# Mutating a minibinder against acyl carrier protein

Target, acyl carrier protein from Kitasatospora: MSDRTAVATAPQTTEQIRGWLLDRVAHYLGRPSADLAGHLPLSGYGRESVYTFALCADIERVLRVPVHPTVIWNIDTVDGLAAYLGFRSARR

Starting minibinder: SLLELLDDVEENIDDMSEKEVRKDKKKYLKAMIEYLEKLGDSEEVKRKLKHYKKALRFLKIFMKYGDIEDKKFVIKEAIKRMKKFVKKNQ

All structures and binding outcomes here were predicted from models of the complex, and none was measured.

## 1. Y65N and F73W

With Y65N and F73W in the binder, predicted binding was about the same as for the parent sequence (the best design so far), which was kept. In a binder loop, asparagine rested against target H68 as tyrosine had. In helix 4, tryptophan met the same target residues as phenylalanine, A83, Y84 and F87, suggesting room for either ring.

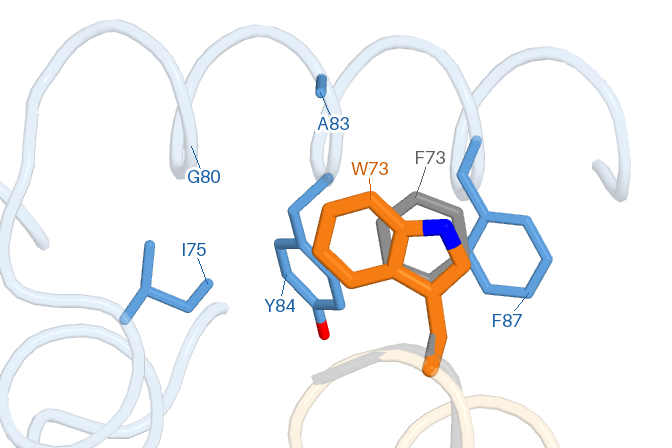
F73W near target I75, G80, A83, Y84 and F87, with the old side chain gray, the new one orange and target residues blue. These views use one predicted model apiece and draw its polar contacts as dashes; the text follows the consensus of the predictions, so the two can differ.

## 2. D67Q and A78D

The D67Q/A78D mutant was predicted to perform on a par with the parent sequence and was not adopted. Binder loop position 67 traded a salt bridge with target R91 for a hydrogen bond, so a neutral polar partner apparently sufficed. In helix 4, aspartate only grazed target N74, as alanine had.

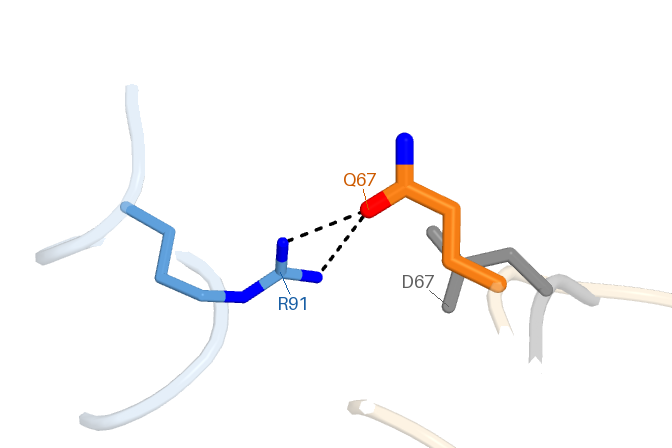
D67Q beside target R91.

## 3. K48A and V74I

The predicted effect of K48A and V74I was far stronger binding, and this mutant became the parent sequence. Position 48, in binder helix 3, had no lasting target contact before or after. In helix 4, isoleucine kept valine's contacts with target V71, I75 and Y84, though not N74. Binder I61 now reached target H68, and binder Y65 lay against and hydrogen-bonded to target Y84. Isoleucine's extra carbon may have filled the hydrophobic patch better, although the mutations were not tested separately.

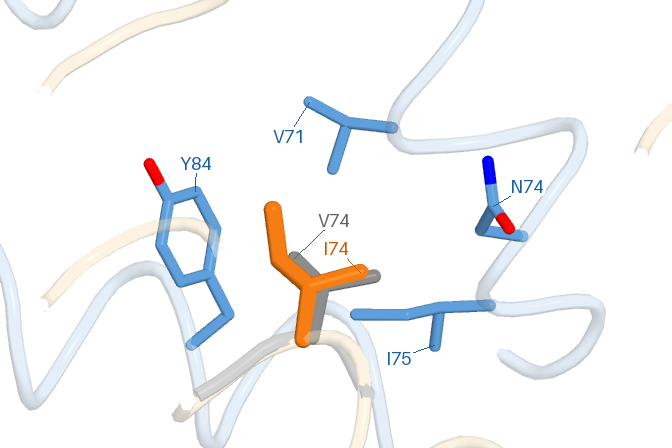
V74I among target V71, N74, I75 and Y84.

## 4. I74W and R81N

With I74W and R81N in place, predicted binding was far weaker than for the parent sequence. The mutant could not be placed reliably on the target. Tryptophan may have been too bulky for isoleucine's site among target V71, I75 and Y84, while asparagine, also in helix 4, lacked the reach of an arginine that had touched target P41 and T77.

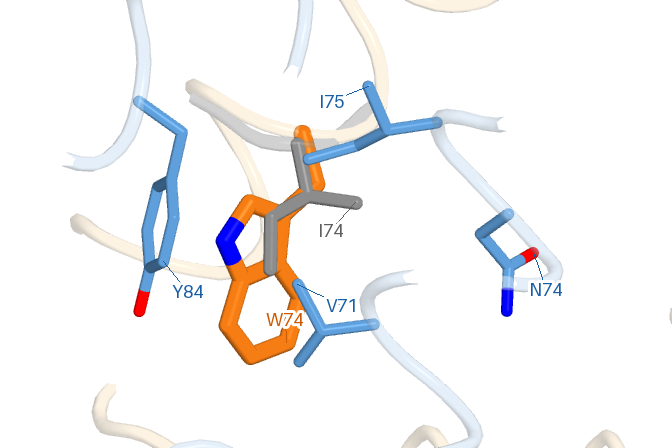
I74W with target V71, N74, I75 and Y84.

## 5. K25R, F62Y and Y65F

K25R, F62Y and Y65F together were predicted to make a far worse binder. The model settled on no clear arrangement, so only the old contacts offered clues. Binder K25, in helix 2, had hydrogen-bonded to target N74, and F62, in helix 3, had lain against target T70 and N74. Y65F removed the hydroxyl from a residue that hydrogen-bonded to target Y84 and R88. Any of these conservative mutations could have been responsible.

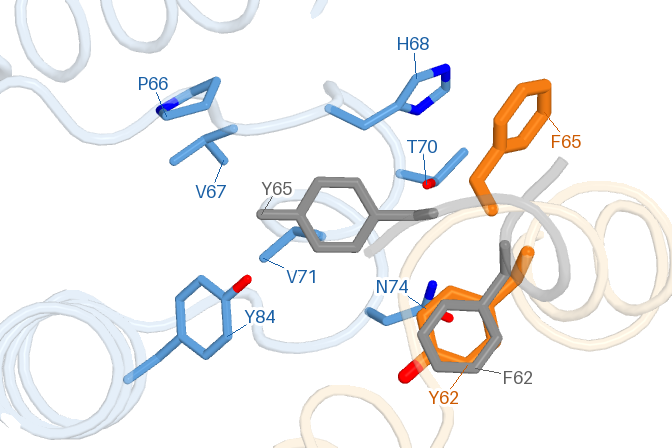
Y65F and F62Y near target P66, V67, H68, T70, V71, N74 and Y84.

## 6. R47Q, D70F and I74R

Modeling suggested that R47Q, D70F and I74R greatly loosened binding. The mutant's position on the target was uncertain. Binder R47, in helix 3, had touched target S43 and G44. In helix 4, phenylalanine could not reproduce D70's hydrogen bond to target Y84 or its salt bridge with R91, and I74R introduced a charge where a hydrophobic side chain had sat.

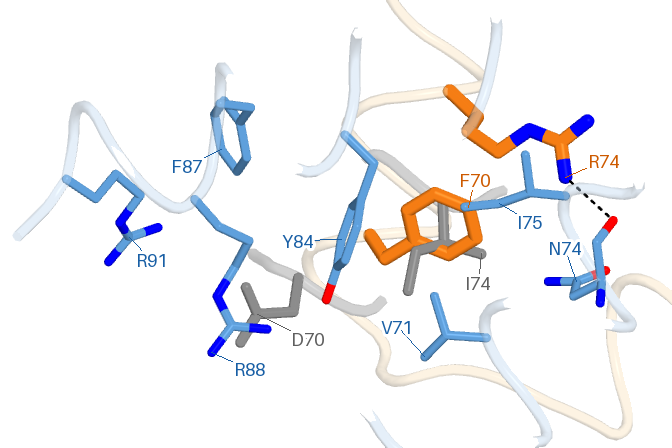
D70F and I74R with target V71, N74, I75, Y84, F87, R88 and R91.

## 7. F62V, E69K and E77K

The mutant carrying F62V, E69K and E77K was predicted to bind far more weakly than the parent sequence. No dependable complex emerged. Valine offered less surface than the ring that had covered target T70 and N74. In binder helix 4, E69 had skimmed target F87 and R91, and E77 had touched target I75. Reversing both charges may have repelled the nearby target arginines.

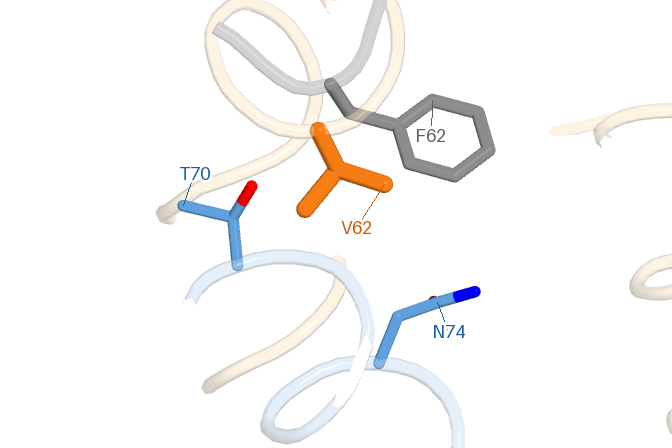
F62V beside target T70 and N74.

## 8. Y65D and D70T

Against the target, the Y65D/D70T form was expected to perform far worse than the parent sequence. Its binding mode was unresolved. Binder Y65 had nestled among target V67, H68, V71 and Y84, which a short, charged aspartate would struggle to do. Threonine at 70 could not form the salt bridge with target R91.

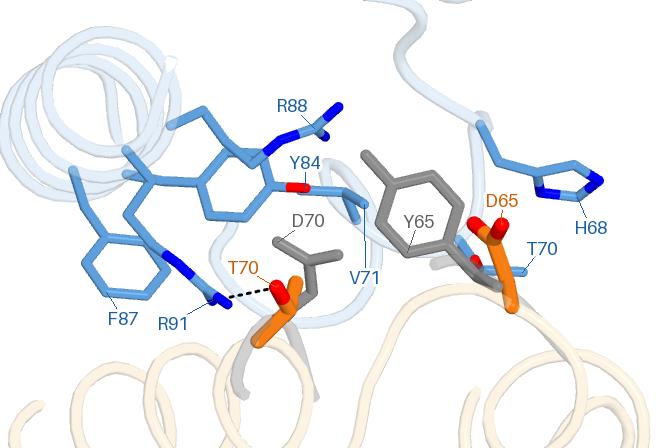
Y65D and D70T near target H68, T70, V71, Y84, F87, R88 and R91.

## 9. K54R and A55V

The computed effect of K54R and A55V was stronger binding, and both were carried into the new parent sequence. In helix 3, arginine gave up lysine's salt bridge with target E48 but stayed against W73. Alanine had only brushed target N74, whereas valine reached W73. Binder I74 also gained contact with target N74. Fuller coverage of the tryptophan plausibly outweighed the lost charge pair.

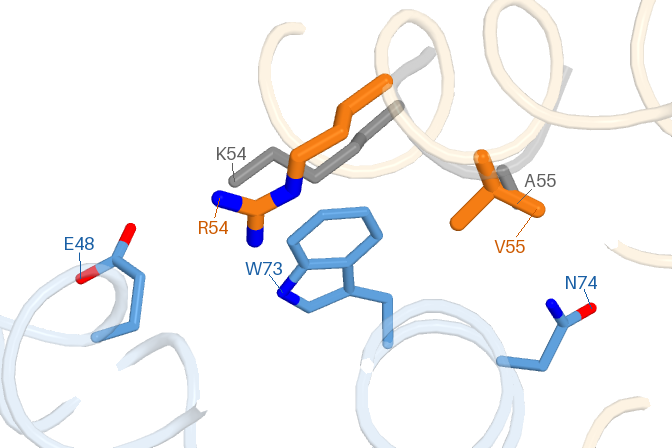
K54R and A55V with target E48, W73 and N74.

## 10. H51Y and R81W

With H51Y and R81W, modeled binding was far weaker than for the parent sequence. The model could not dock this mutant convincingly. Binder H51, in helix 3, had sat among target S43, W73 and D76, hydrogen-bonding to the W73 backbone. Binder R81 had touched target P41 and T77 and paired with D76. The bulky new rings may have crowded this region, and tryptophan could not supply the salt bridge.

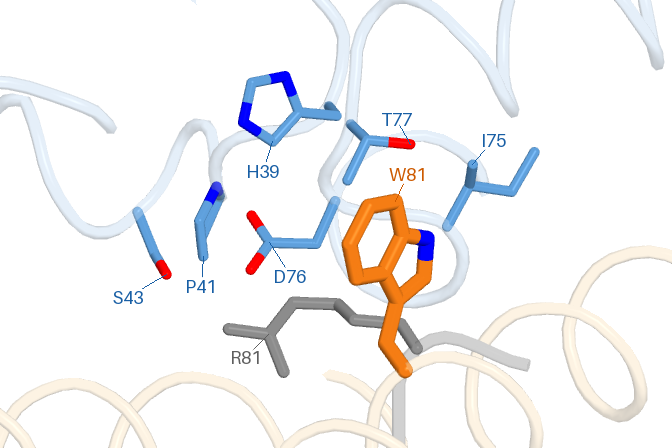
R81W, laid onto the parent sequence's pose, near target H39, P41, S43, I75, D76 and T77.

## 11. R54K and F62P

R54K with F62P was expected to give a far worse binder. Lysine restored the salt bridge with target E48 and still touched W73, but proline lost phenylalanine's hold on target T70 and N74. Binder Y65 also lost its contact with target V71 and its hydrogen bonds to Y84 and the P66 backbone. Proline, lacking a backbone NH, may have distorted helix 3 and the following loop.

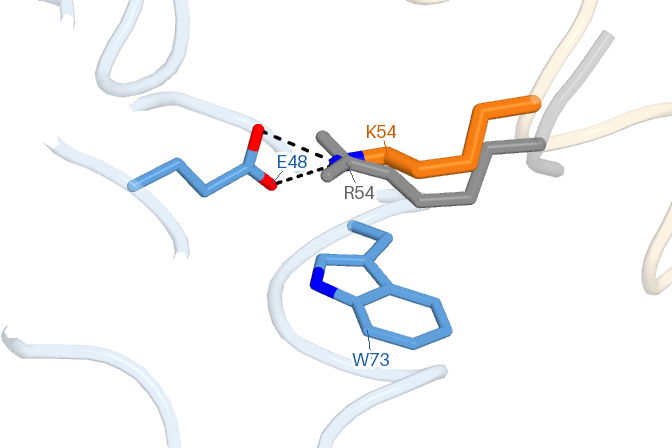
R54K beside target E48 and W73.

## 12. R47T, F58D and I74V

The modeled complex suggested that R47T, F58D and I74V loosened binding. Binder position 47 remained peripheral. In helix 3, F58 had leaned on target W73, which aspartate scarcely reached. Valine kept isoleucine's partners, but binder Y65 lost contact with target Y84 and binder D70 lost its hydrogen bond to it. Reduced hydrophobic bulk was a plausible cause, which a new salt bridge from binder D70 to target R88 did not offset.

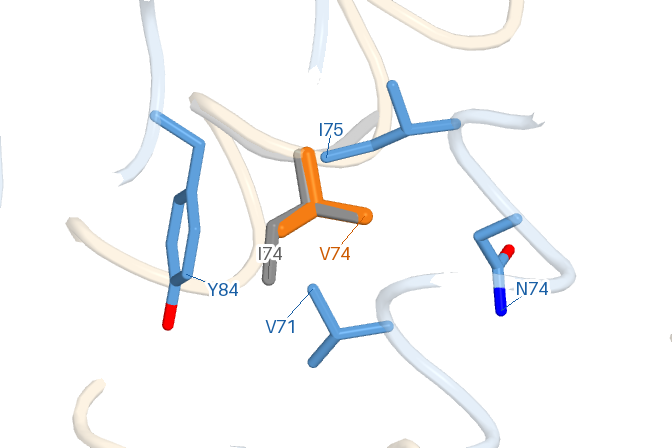
I74V among target V71, N74, I75 and Y84.

## 13. K25N, R54L and E77K

The K25N/R54L/E77K mutant was predicted to bind far more weakly than the parent sequence. The shorter asparagine lost lysine's hydrogen bond to target N74, while leucine stayed against target W73. Lysine at 77 touched target G80 but, unlike glutamate, not I75. Binder Y65 also let go of target Y84 and R88, suggesting a shift across the interface.

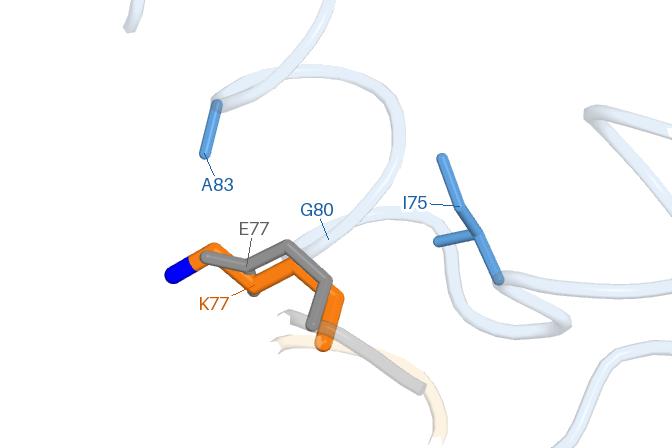
E77K near target I75, G80 and A83.

## 14. R54L and I74V

In the model, the R54L/I74V form performed worse than the parent sequence. Both positions kept their target partners, so direct contacts did not explain the decline. Elsewhere, binder I61 lost target H68, and binder Y65 lost target V67 and the P66 backbone. The smaller valine may have changed how the binder sat.

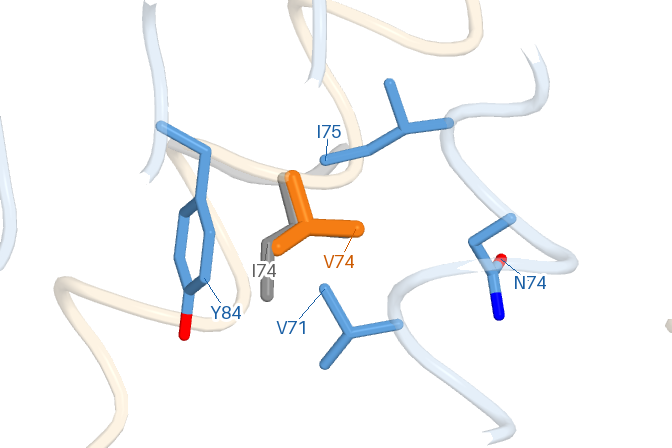
I74V with target V71, N74, I75 and Y84.

## 15. V55P and Y65D

The predicted effect of V55P and Y65D was far weaker binding. Proline made only glancing contact with target W73, where valine had sat firmly, and may have bent helix 3. Aspartate lost tyrosine's hydrogen bonds and hydrophobic contacts, merely brushing target H68. Replacing this tyrosine had been tolerated in the first mutant, perhaps because it then touched only H68.

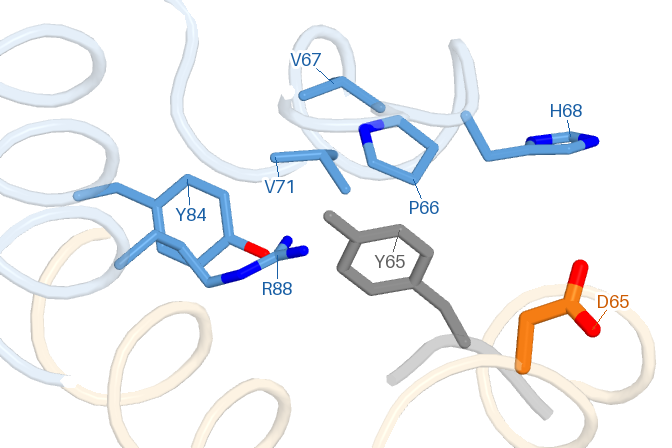
Y65D near target P66, V67, H68, V71, Y84 and R88.

## 16. H51L, K53R and A78Q

With H51L, K53R and A78Q in place, predicted binding was stronger, and this mutant became the parent sequence. Leucine kept histidine's contacts with target S43, W73 and D76, without the backbone hydrogen bond. Position 53, in helix 3, had no persistent target contact either way. Where alanine had hardly reached target N74, glutamine hydrogen-bonded to both its side chain and backbone, and binder V55 now touched N74 too. These bonds offered a plausible explanation, though no mutant isolated A78Q.

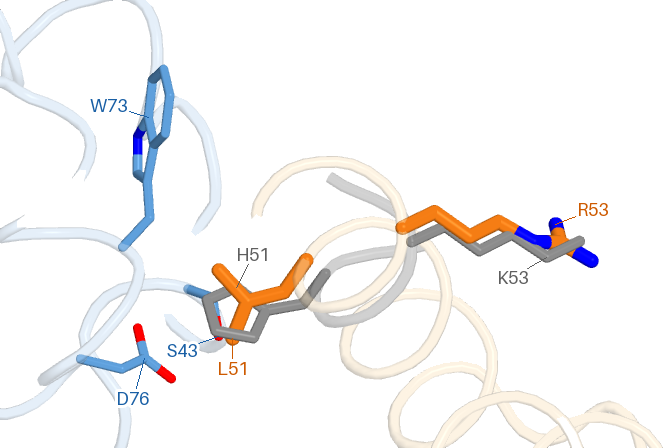
H51L and K53R with target S43, W73 and D76.

## 17. F62Q and I74V

F62Q with I74V was predicted to make a worse binder. Glutamine kept phenylalanine's contact with target T70 but lost N74, and valine no longer reached target V71. Binder Y65 also lost its hydrogen bond to target Y84. Both mutations removed hydrophobic surface, which may have loosened the fit.

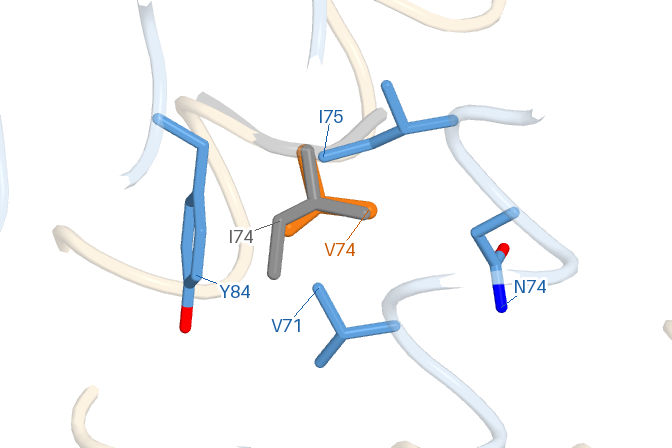
I74V beside target V71, N74, I75 and Y84.

## 18. F62H, F73Y and Q78H

Modeling indicated that F62H, F73Y and Q78H greatly loosened binding. Histidine at 62 kept phenylalanine's partners, adding a hydrogen bond to target T70 and contact with V71. Tyrosine at 73 lost target A83, and histidine at 78 bonded to the backbone of target N74 but not its side chain. Binder L51 and V55 both lost target W73, which may have mattered more than the contacts gained.

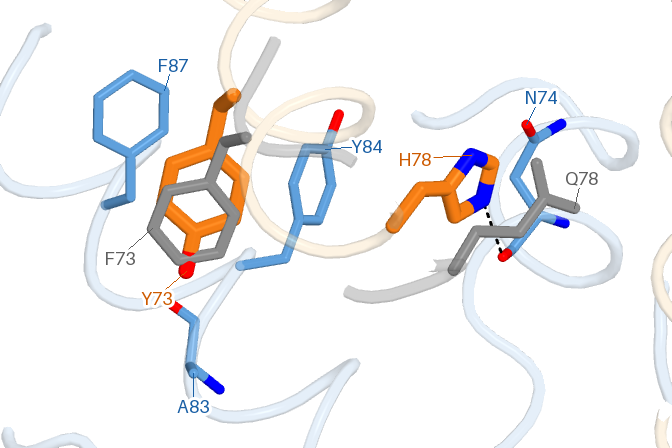
F73Y and Q78H near target N74, A83, Y84 and F87.

## 19. I61V and Q78N

The I61V/Q78N mutant was predicted to bind as strongly as the parent sequence, which was retained. Valine, in helix 3, still touched target H68. Asparagine kept the hydrogen bond to the backbone of target N74 but not to its side chain, so that second bond appeared dispensable here.

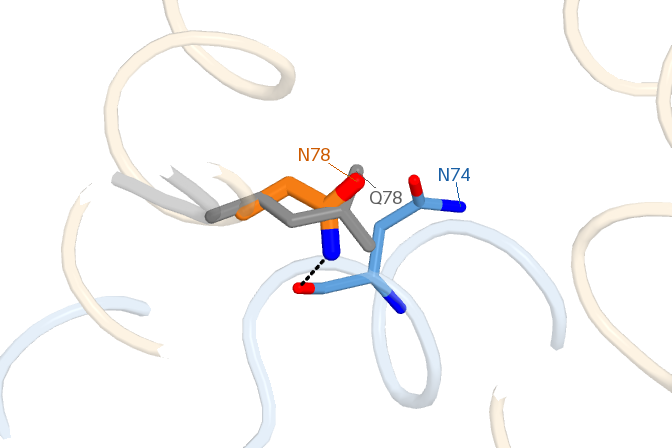
Q78N beside target N74.

## The final design

The best design was mutant 16, predicted to bind far better than the start. It carried K48A, H51L, K53R, K54R, A55V, V74I and A78Q.

Final sequence: SLLELLDDVEENIDDMSEKEVRKDKKKYLKAMIEYLEKLGDSEEVKRALKLYRRVLRFLKIFMKYGDIEDKKFIIKEQIKRMKKFVKKNQ

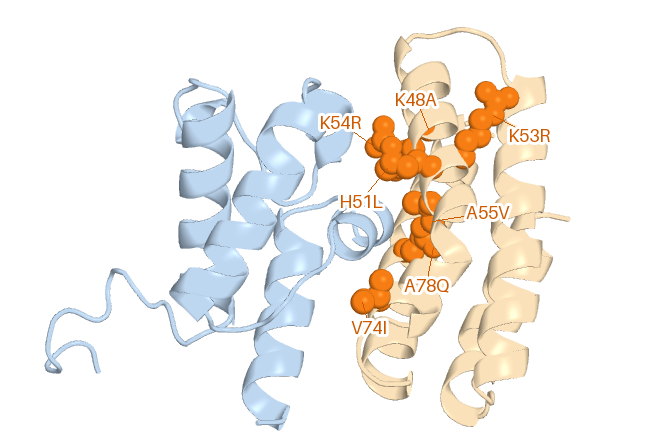
The whole final complex, with the target pale blue, the binder pale orange and side chains that differ from the start as orange spheres.

## What this target wants from a binder

Because mutations came in groups, individual preferences remained inferences. The predictions favored isoleucine at binder position 74, against target V71, I75 and Y84, and phenylalanine at 62, against target T70 and N74. They also favored covering target W73 with binder L51, R54, V55 and F58, and placing phenylalanine or tryptophan at 73 against target A83, Y84 and F87.

Among polar contacts, the predictions favored binder Y65 and D70 around target Y84, R88 and R91, with aspartate or glutamine at 67 facing R91. Target N74 was best served by binder K25 and an amide side chain, glutamine or asparagine, at 78.

The features to avoid were those found in mutants with weaker predicted binding: valine, tryptophan or arginine at binder position 74, any tested replacement of F62, proline in helix 3, aspartate at 58 or 65, bulky rings at 51 and 81, and lysine in place of the glutamates at 69 and 77.